Engineer: The target is the endoribonuclease YbeY from the Patescibacteria group: MIRVNNLTAKAINEDFLKRVAKIVLKGGKKPDMDLSIALVGQARIKELNKQYRGKNKATDVLSFKYDNNSGEVVICPQKTKMLPRVLVHGILHILGFTHPSASSGQANKMEKKEDFYLGKAMK

The starting design is a 92-residue minibinder: SVEEAFQEFLKRAKEVEEILEKGEYKNLQTAVARMLQAMAELKKEVLKEYPTASGKERREFLRKYREAKRENNRLKKKLDELKKSGKGLKVV

Co-folded model of the target and the binder:
């Protein structure tokens, strides 16, 4: 089940976000994953970033993996102009694509997957 | 209203507590965000209605606000304990 919960005043195409998430989960071999997508304001995501990553700044996305079949992506729409891409990025982290800080081939692979899934969602 | 905002807070706080009790964290951050938003809305409604309220109404508004704030803080403490335990929750 894929849930979108918009906790901001910004109008958001929730059905499109669900479609994007479904495409990524299917491509990642997790079509039945229980995924929650929360859209929150800058103050809330800054607090979460400090609490969970020790960084005292707002970010665009934080991903939470609860078990092999459930996760939650928290996004701040004010911090991004590319909401669907940020959602794809957050889901890929839950699916086990590795830490983006390494400059191995993993960061390039992730960007290519983001482009691929966005292309499928926009056709 | 103050009463509607208070009841909404109680509802959202109960949802957070149920997630924590059952250990099924599937939408934990959504539930916490909803509770915090309801707490902020309760504060907003109290500030809006208090200046023109009767003395009896003012005492009830403050009682509800203090009760909600205690419950909010209690659940935030439980969330901090969950985070420290590292149990079943991973930021990726």
């Amino acid at each position: 089940m894929i849930r979108v919960n918009n906790l901001t005043a910004k109008a958001i195409n929730e059905d499109f976000l669900k479609r994007v998430a479904k495409i990524v989960l299917k491509g990642g071999k997790k079509p039945d994953m229980d995924l929650s997508i929360a859209l929150v304001g800058q103050a809330r995501i800054k607090e979460l970033n400090k609490q969970y990553r020790g960084k005292n700044k707002a970010t665009d996305v934080l991903s939470f993996k609860y078990d092999n079949n459930s996760g939650e992506v928290v996004i701040c729409p004010q911090k991004t102009k590319m909401l669907p891409r940020v959602l794809v990025h957050g889901i890929l982290h839950i699916l086990g694509f590795t830490h983006p800080s390494a400059s191995s081939g993993q960061a390039n692979k992730m960007e290519k997957k983001e482009d691929f899934y966005l292309g499928k969602a926009m056709k | 209203s103050v009463e509607e905002a208070f009841q909404e807070f109680l509802k959202r706080a109960k949802e957070v507590e149920e997630i924590l009790e059952k250990g099924e964290y599937k939408n934990l951050q959504t539930a916490v965000a909803r509770m915090l938003q309801a707490m902020a809305e309760l504060k907003k409604e109290v500030l809006k209605e208090y200046p023109t309220a009767s003395g009896k109404e003012r005492r009830e508004f403050l009682r509800k606000y203090r009760e909600a704030k205690r419950e909010n803080n209690r659940l935030k403490k439980k969330l901090d304990e969950l985070k420290k335990s590292g149990k079943g929750l991973k930021v990726v």

How does it sit?

Analyst: Its second helix and the preceding loop lie against the target's strands, with binder Gln29 among target Tyr52, Phe64, Glu72 and Val74. Its third helix reaches target Gln51 and Tyr52, and its tail pairs with the backbone of target Ser63 and Lys65. Every structure and binding effect here comes from computation, not measurement.

Engineer: Do glutamate in place of Lys14 and isoleucine in place of Gln37 compromise the binder?

Analyst: No, predicted binding about matches the start, which remains the baseline. Position 14, in the first helix, has no lasting target contact either way. In the second helix, Ile37 packs against target Leu7, whose backbone Gln37 hydrogen-bonds.

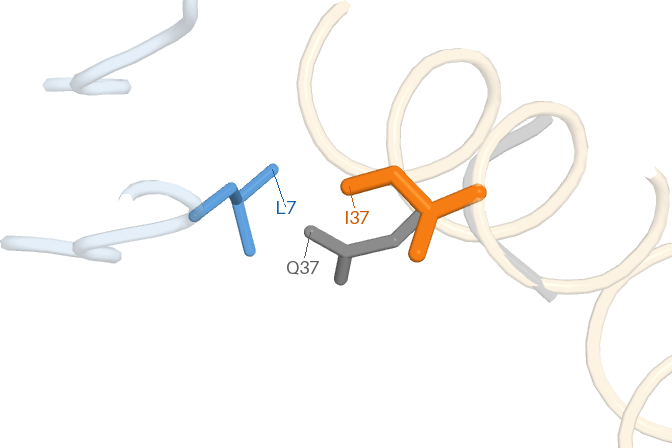
Isoleucine in place of Gln37 beside target Leu7, with the old side chain gray, the new one orange and target residues blue. Each close-up shows one of several predicted models, with close polar atoms joined by dashes; only those that persist from model to model count as bonds in the text.

Engineer: Would tyrosine in place of Leu36, with leucine in place of Lys83, bind any differently?

Analyst: Yes, more weakly in the prediction, so neither stays. Tyr36, in the second helix, rests on target Arg44 as leucine does. In the third helix, Leu83 still touches target Gln51 and Tyr52 but cannot make lysine's hydrogen bond to the Gln51 backbone. That may be the cost, though the swaps are not separated.

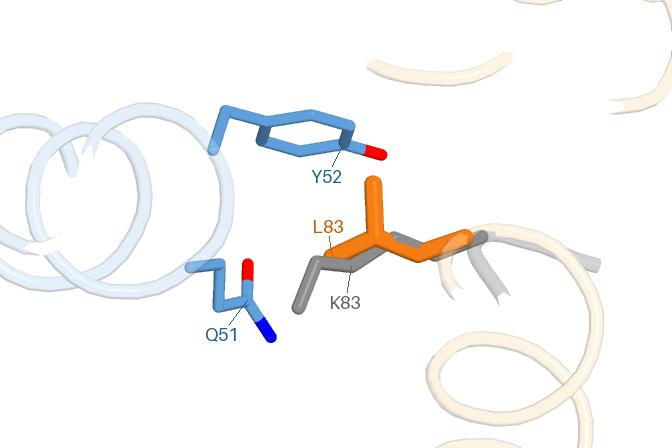
Leucine in place of Lys83, with target Gln51 and Tyr52.

Engineer: Is the mutant with methionine in place of Leu36 and tyrosine in place of Asn72 an improvement?

Analyst: Yes, a predicted improvement, and it becomes the baseline. Flexible Met36 lies against target Glu47 and Leu48 instead of Arg44. In the third helix, Tyr72 hydrogen-bonds to Glu47, where the shorter asparagine has no steady partner. Binder Gln29 adds packing with target Tyr52 and a bond to Tyr66, while binder Gln37 and Lys83 lose their bonds to Leu7 and Gln51. The credit belongs to the pair.

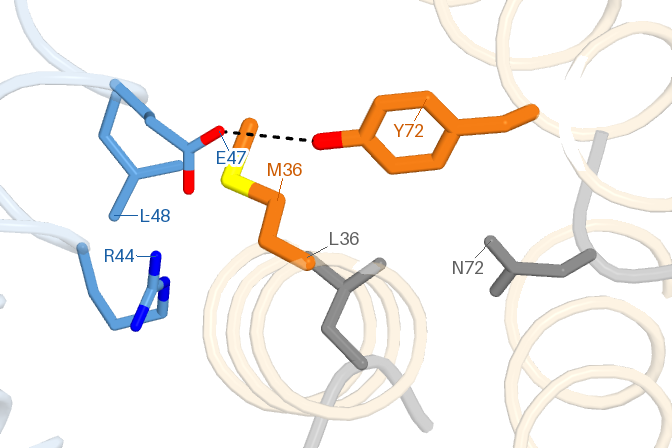
Methionine in place of Leu36 and tyrosine in place of Asn72, with target Arg44, Glu47 and Leu48.

Engineer: What is the expected outcome of asparagine in place of Asp80?

Analyst: Probably unchanged binding, so the baseline stands. Either residue only grazes target Gln51 from the third helix, which suggests the charge matters little.

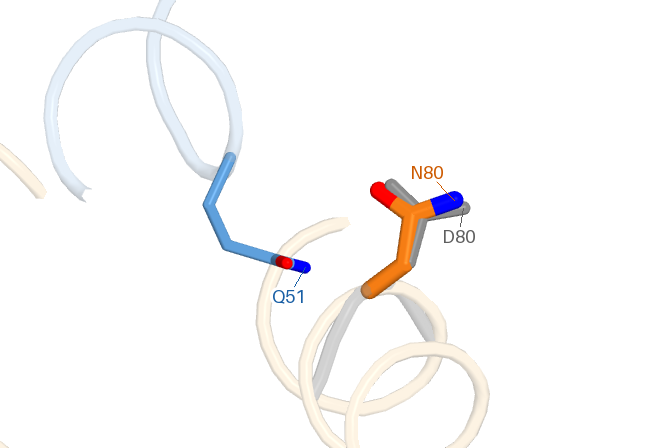
Asparagine in place of Asp80, near target Gln51.

Engineer: What would you anticipate from tryptophan in place of Phe61?

Analyst: Essentially no change in predicted binding, and it is not kept. Neither ring at this third-helix position makes sustained contact with the target.

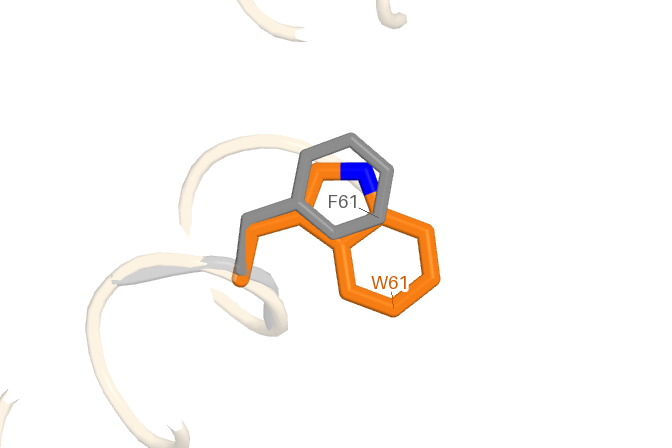
Tryptophan in place of Phe61, with no target residue close enough to draw.

Engineer: Is binding diminished with glycine in place of Asn27?

Analyst: No, it is modelled as undiminished, and the baseline stays. This loop asparagine hydrogen-bonds to target Ser36, while glycine merely brushes Ser36, Tyr66 and Glu72. The bond appears dispensable.

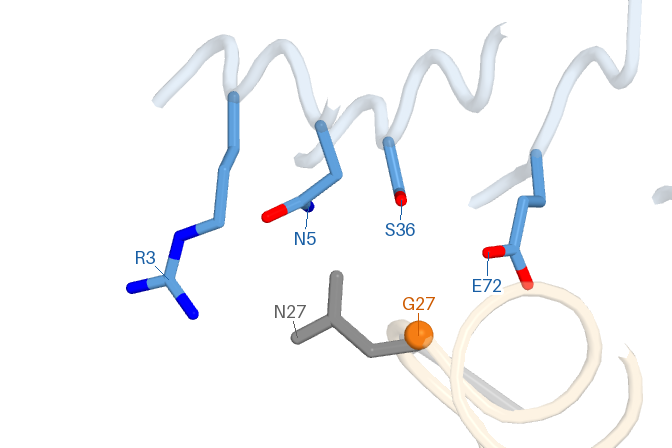
Glycine in place of Asn27, with target Arg3, Asn5, Ser36 and Glu72.

Engineer: Do leucine in place of Tyr72 and tryptophan in place of Leu79 compromise binding?

Analyst: Yes, severely in the prediction, so both are dropped. Leu72 has no hydroxyl and loses the link to target Glu47. Further along the third helix, Trp79 packs against target Gln51 and Tyr52 and bonds to Tyr52, where leucine hardly reaches. Yet binder Gln29 loses its Tyr52 packing and Tyr66 bond, and Met36 leaves Glu47. The lost hydroxyl, crowding by the large ring, or both could be responsible.

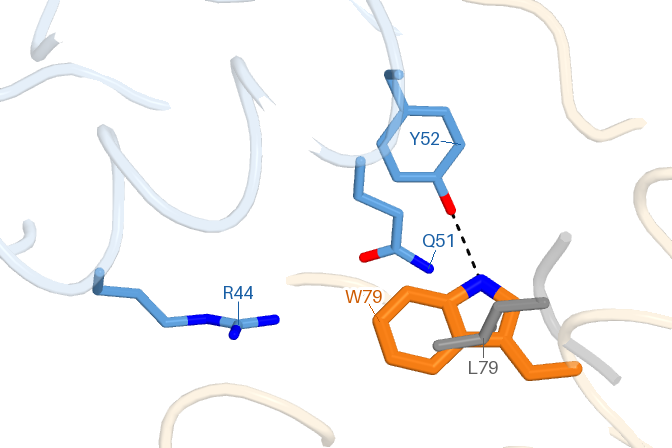
Tryptophan in place of Leu79, with target Arg44, Gln51 and Tyr52.

Engineer: Would glycine in place of Gln29 bind any differently?

Analyst: Yes, it is predicted to bind more weakly, so glutamine stays. From the second helix, glutamine fits against target Tyr52, Phe64, Glu72 and Val74 and hydrogen-bonds to Tyr52 and Tyr66. Glycine offers only backbone bonds, to Tyr66 and Glu72. Binder Leu28, Val32 and Leu79 pick up some packing, apparently too little to replace that side chain.

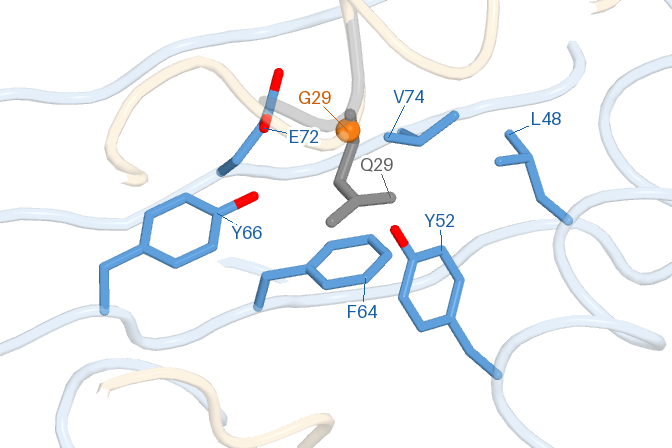
Glycine in place of Gln29, with target Leu48, Tyr52, Phe64, Tyr66, Glu72 and Val74.

Engineer: Are histidine in place of Lys26 and alanine in place of Lys83 an improvement?

Analyst: No, a large predicted regression, and the baseline holds. In the loop, His26 turns a salt bridge with target Asp34 into a hydrogen bond. Ala83 touches target Gln51 and Tyr52 but lacks the bond that Lys83 now makes to the Tyr52 backbone. Binder Gln29 again loses its Tyr52 packing and Tyr66 bond. This mutant alone cannot show which lysine matters.

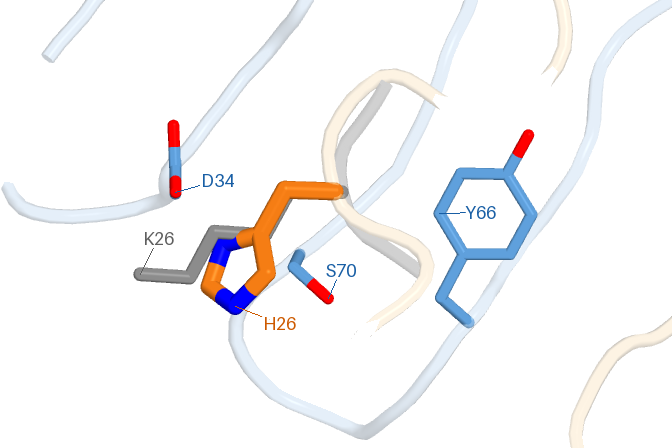
Histidine in place of Lys26, with target Asp34, Tyr66 and Ser70.

Engineer: What is expected from lysine in place of Leu28 and asparagine in place of Gln29?

Analyst: Probably much weaker binding, so neither is kept. In the baseline, both second-helix residues bond through their backbones to target Glu72. The mutant cannot be placed reliably on the target, so its contacts explain nothing. Asparagine may be too short for glutamine's role, or lysine may disturb the start of the helix.

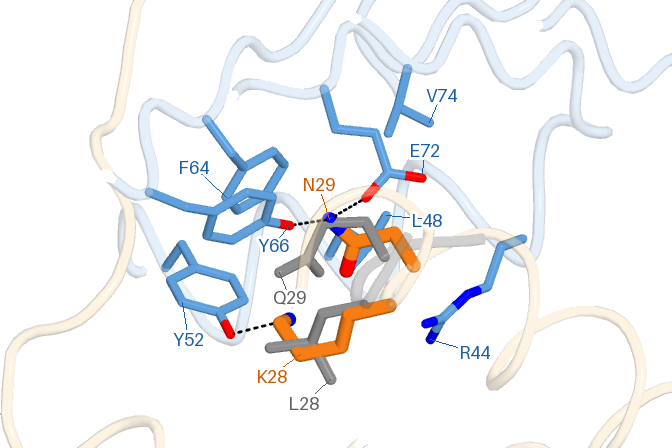
Asparagine in place of Gln29 and lysine in place of Leu28, with target residues including Tyr52, Phe64, Tyr66 and Glu72.

Engineer: What would you anticipate from methionine in place of Tyr25?

Analyst: A steep decline in predicted binding, so tyrosine remains. Both loop residues lean on target Tyr66, but with methionine, binder Gln29 loses its bonds to target Tyr52 and Tyr66 and bonds to Arg44 instead. I infer that the rigid aromatic ring helps hold this region in position.

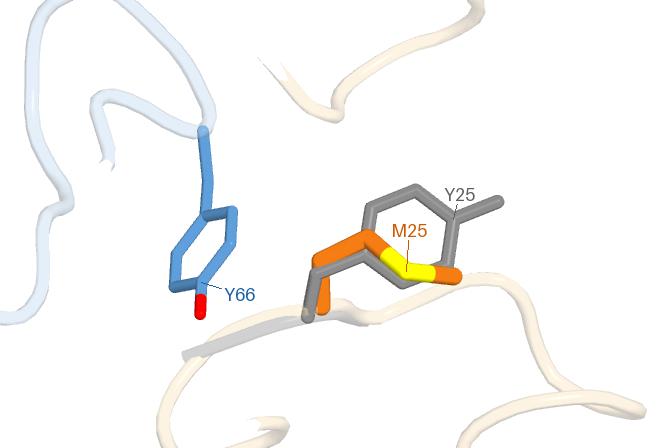
Methionine in place of Tyr25, beside target Tyr66.

Engineer: Is binding diminished with lysine in place of Arg63?

Analyst: No, it is computed to be about the same, and the baseline is unchanged. The swap preserves the charge at a third-helix position with no stable target contact.

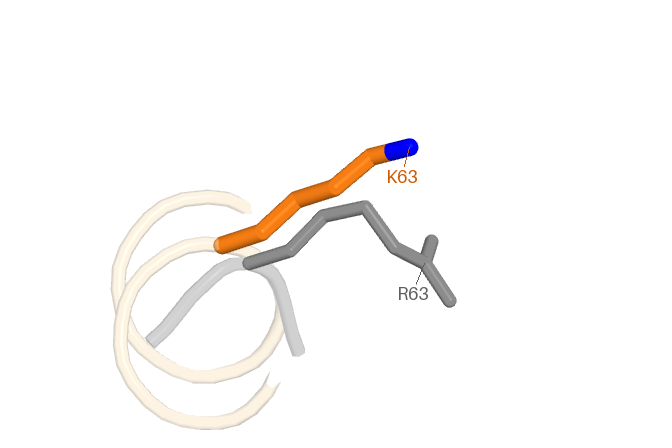
Lysine in place of Arg63, with no target residue near enough to show.

Engineer: Does isoleucine in place of Gln37, on its own, compromise binding?

Analyst: No, it is a predicted improvement and becomes the baseline. By now Gln37 has lost its bond to target Leu7 and only skims Arg44. Nonpolar isoleucine packs against both. Earlier this swap costs a hydrogen bond and comes with Glu14, and either difference could explain why that mutant gains nothing.

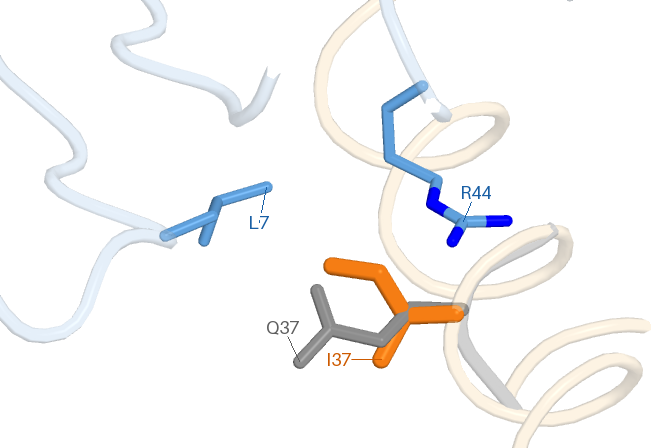
Isoleucine in place of Gln37, with target Leu7 and Arg44.

Engineer: Would histidine in place of Lys26 alone bind any differently?

Analyst: No, essentially no differently in the prediction, so lysine stays. His26 gives up the salt bridge with target Asp34 and makes a backbone bond to Ser36, while binder Thr30 loses its bond to that serine. The salt bridge seems expendable. That points to Ala83 in the earlier large drop, though the baseline has since gained Ile37.

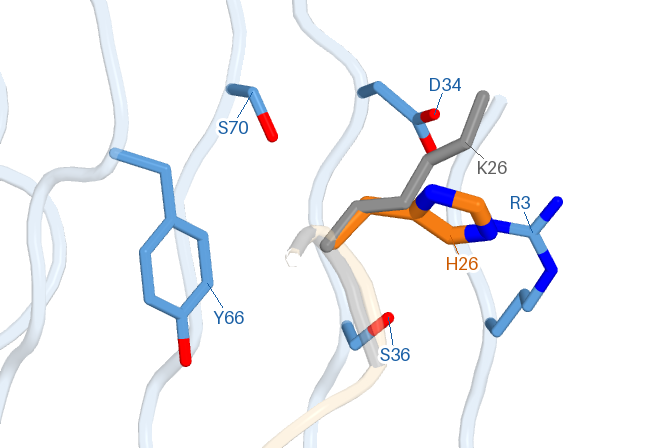
Histidine in place of Lys26, with target Arg3, Asp34, Ser36, Tyr66 and Ser70.

Engineer: Are methionine in place of Gln29 and glutamine in place of Arg34 an improvement?

Analyst: No, a predicted regression, and both are dropped. Met29 keeps glutamine's packing but has no amide for side-chain hydrogen bonds to the target's tyrosines. Also in the second helix, Gln34 stays against target Leu7 but loses arginine's bond to Asn5. Either polar loss could contribute.

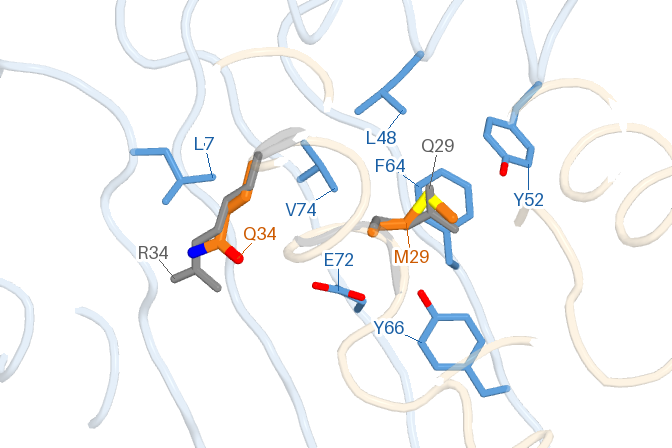
Methionine in place of Gln29 and glutamine in place of Arg34, with target residues including Leu7, Tyr52, Phe64 and Tyr66.

Engineer: What is expected from valine in place of Asn27 and phenylalanine in place of Leu89?

Analyst: Probably unchanged binding, so the baseline stands. Val27 exchanges the bond to target Ser36 for packing against Arg3. In the tail, Phe89 reaches target Tyr52 and Phe64 as well as leucine's partner, Tyr66. Binder Gln29, however, loses its Tyr66 bond and Val74 packing, so gains and losses may cancel.

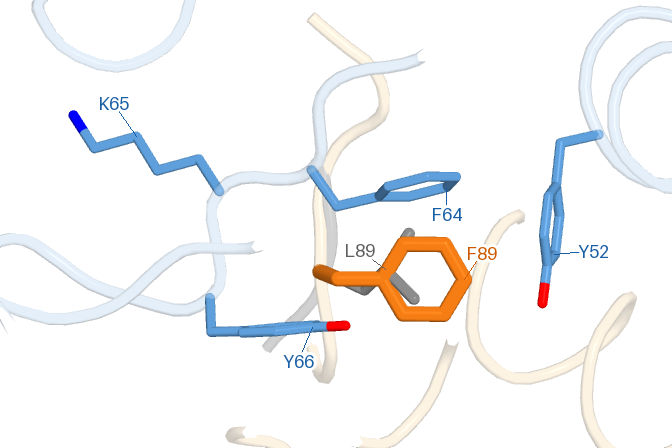
Phenylalanine in place of Leu89, with target Tyr52, Phe64, Lys65 and Tyr66.

Engineer: Which design is best overall?

Analyst: The one carrying Met36, Ile37 and Tyr72, which has a confidently modelled interface and is predicted to bind far better than the start: SVEEAFQEFLKRAKEVEEILEKGEYKNLQTAVARMMIAMAELKKEVLKEYPTASGKERREFLRKYREAKREYNRLKKKLDELKKSGKGLKVV

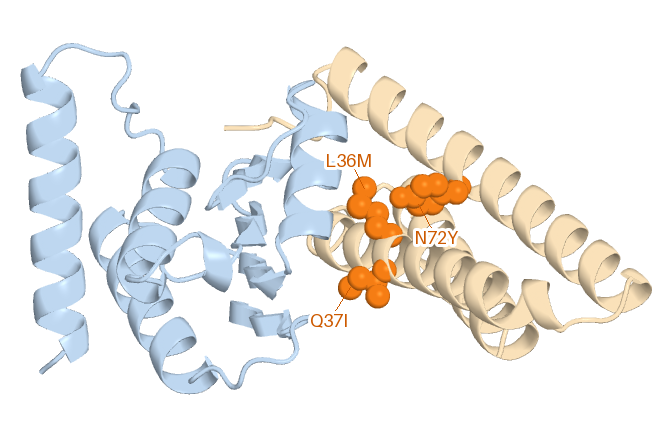
The final complex, with the target pale blue, the binder pale orange and the side chains that differ from the start as orange spheres.

Engineer: So what does this target want from a binder?

Analyst: The predictions favor glutamine at binder position 29, long enough to pack among target Tyr52, Phe64 and Val74 and polar enough to hydrogen-bond. They favor aromatic Tyr25 against target Tyr66 and nonpolar Ile37 against target Leu7 and Arg44. Met36 and Tyr72 are favored as a pair, one packing on target Glu47 and Leu48, the other offering Glu47 a hydroxyl.

Binder Lys83, bonding to the target's helix backbone, and Arg34, bonding to target Asn5, look worth keeping, though neither is changed alone. Binder Thr30 and tail residues 90 to 92 also hold the target's strands but are never varied. Binder positions 26, 27 and 89 tolerate the swaps tried, and those at 61, 63 and 80 add nothing.

The predictions argue against shrinking binder Gln29 or removing the ring of Tyr25 and, less firmly, against nonpolar residues at 29 or 83 and a bulky one at 79. New contacts are a poor bargain when they come with Gln29 losing its hold on target Tyr52.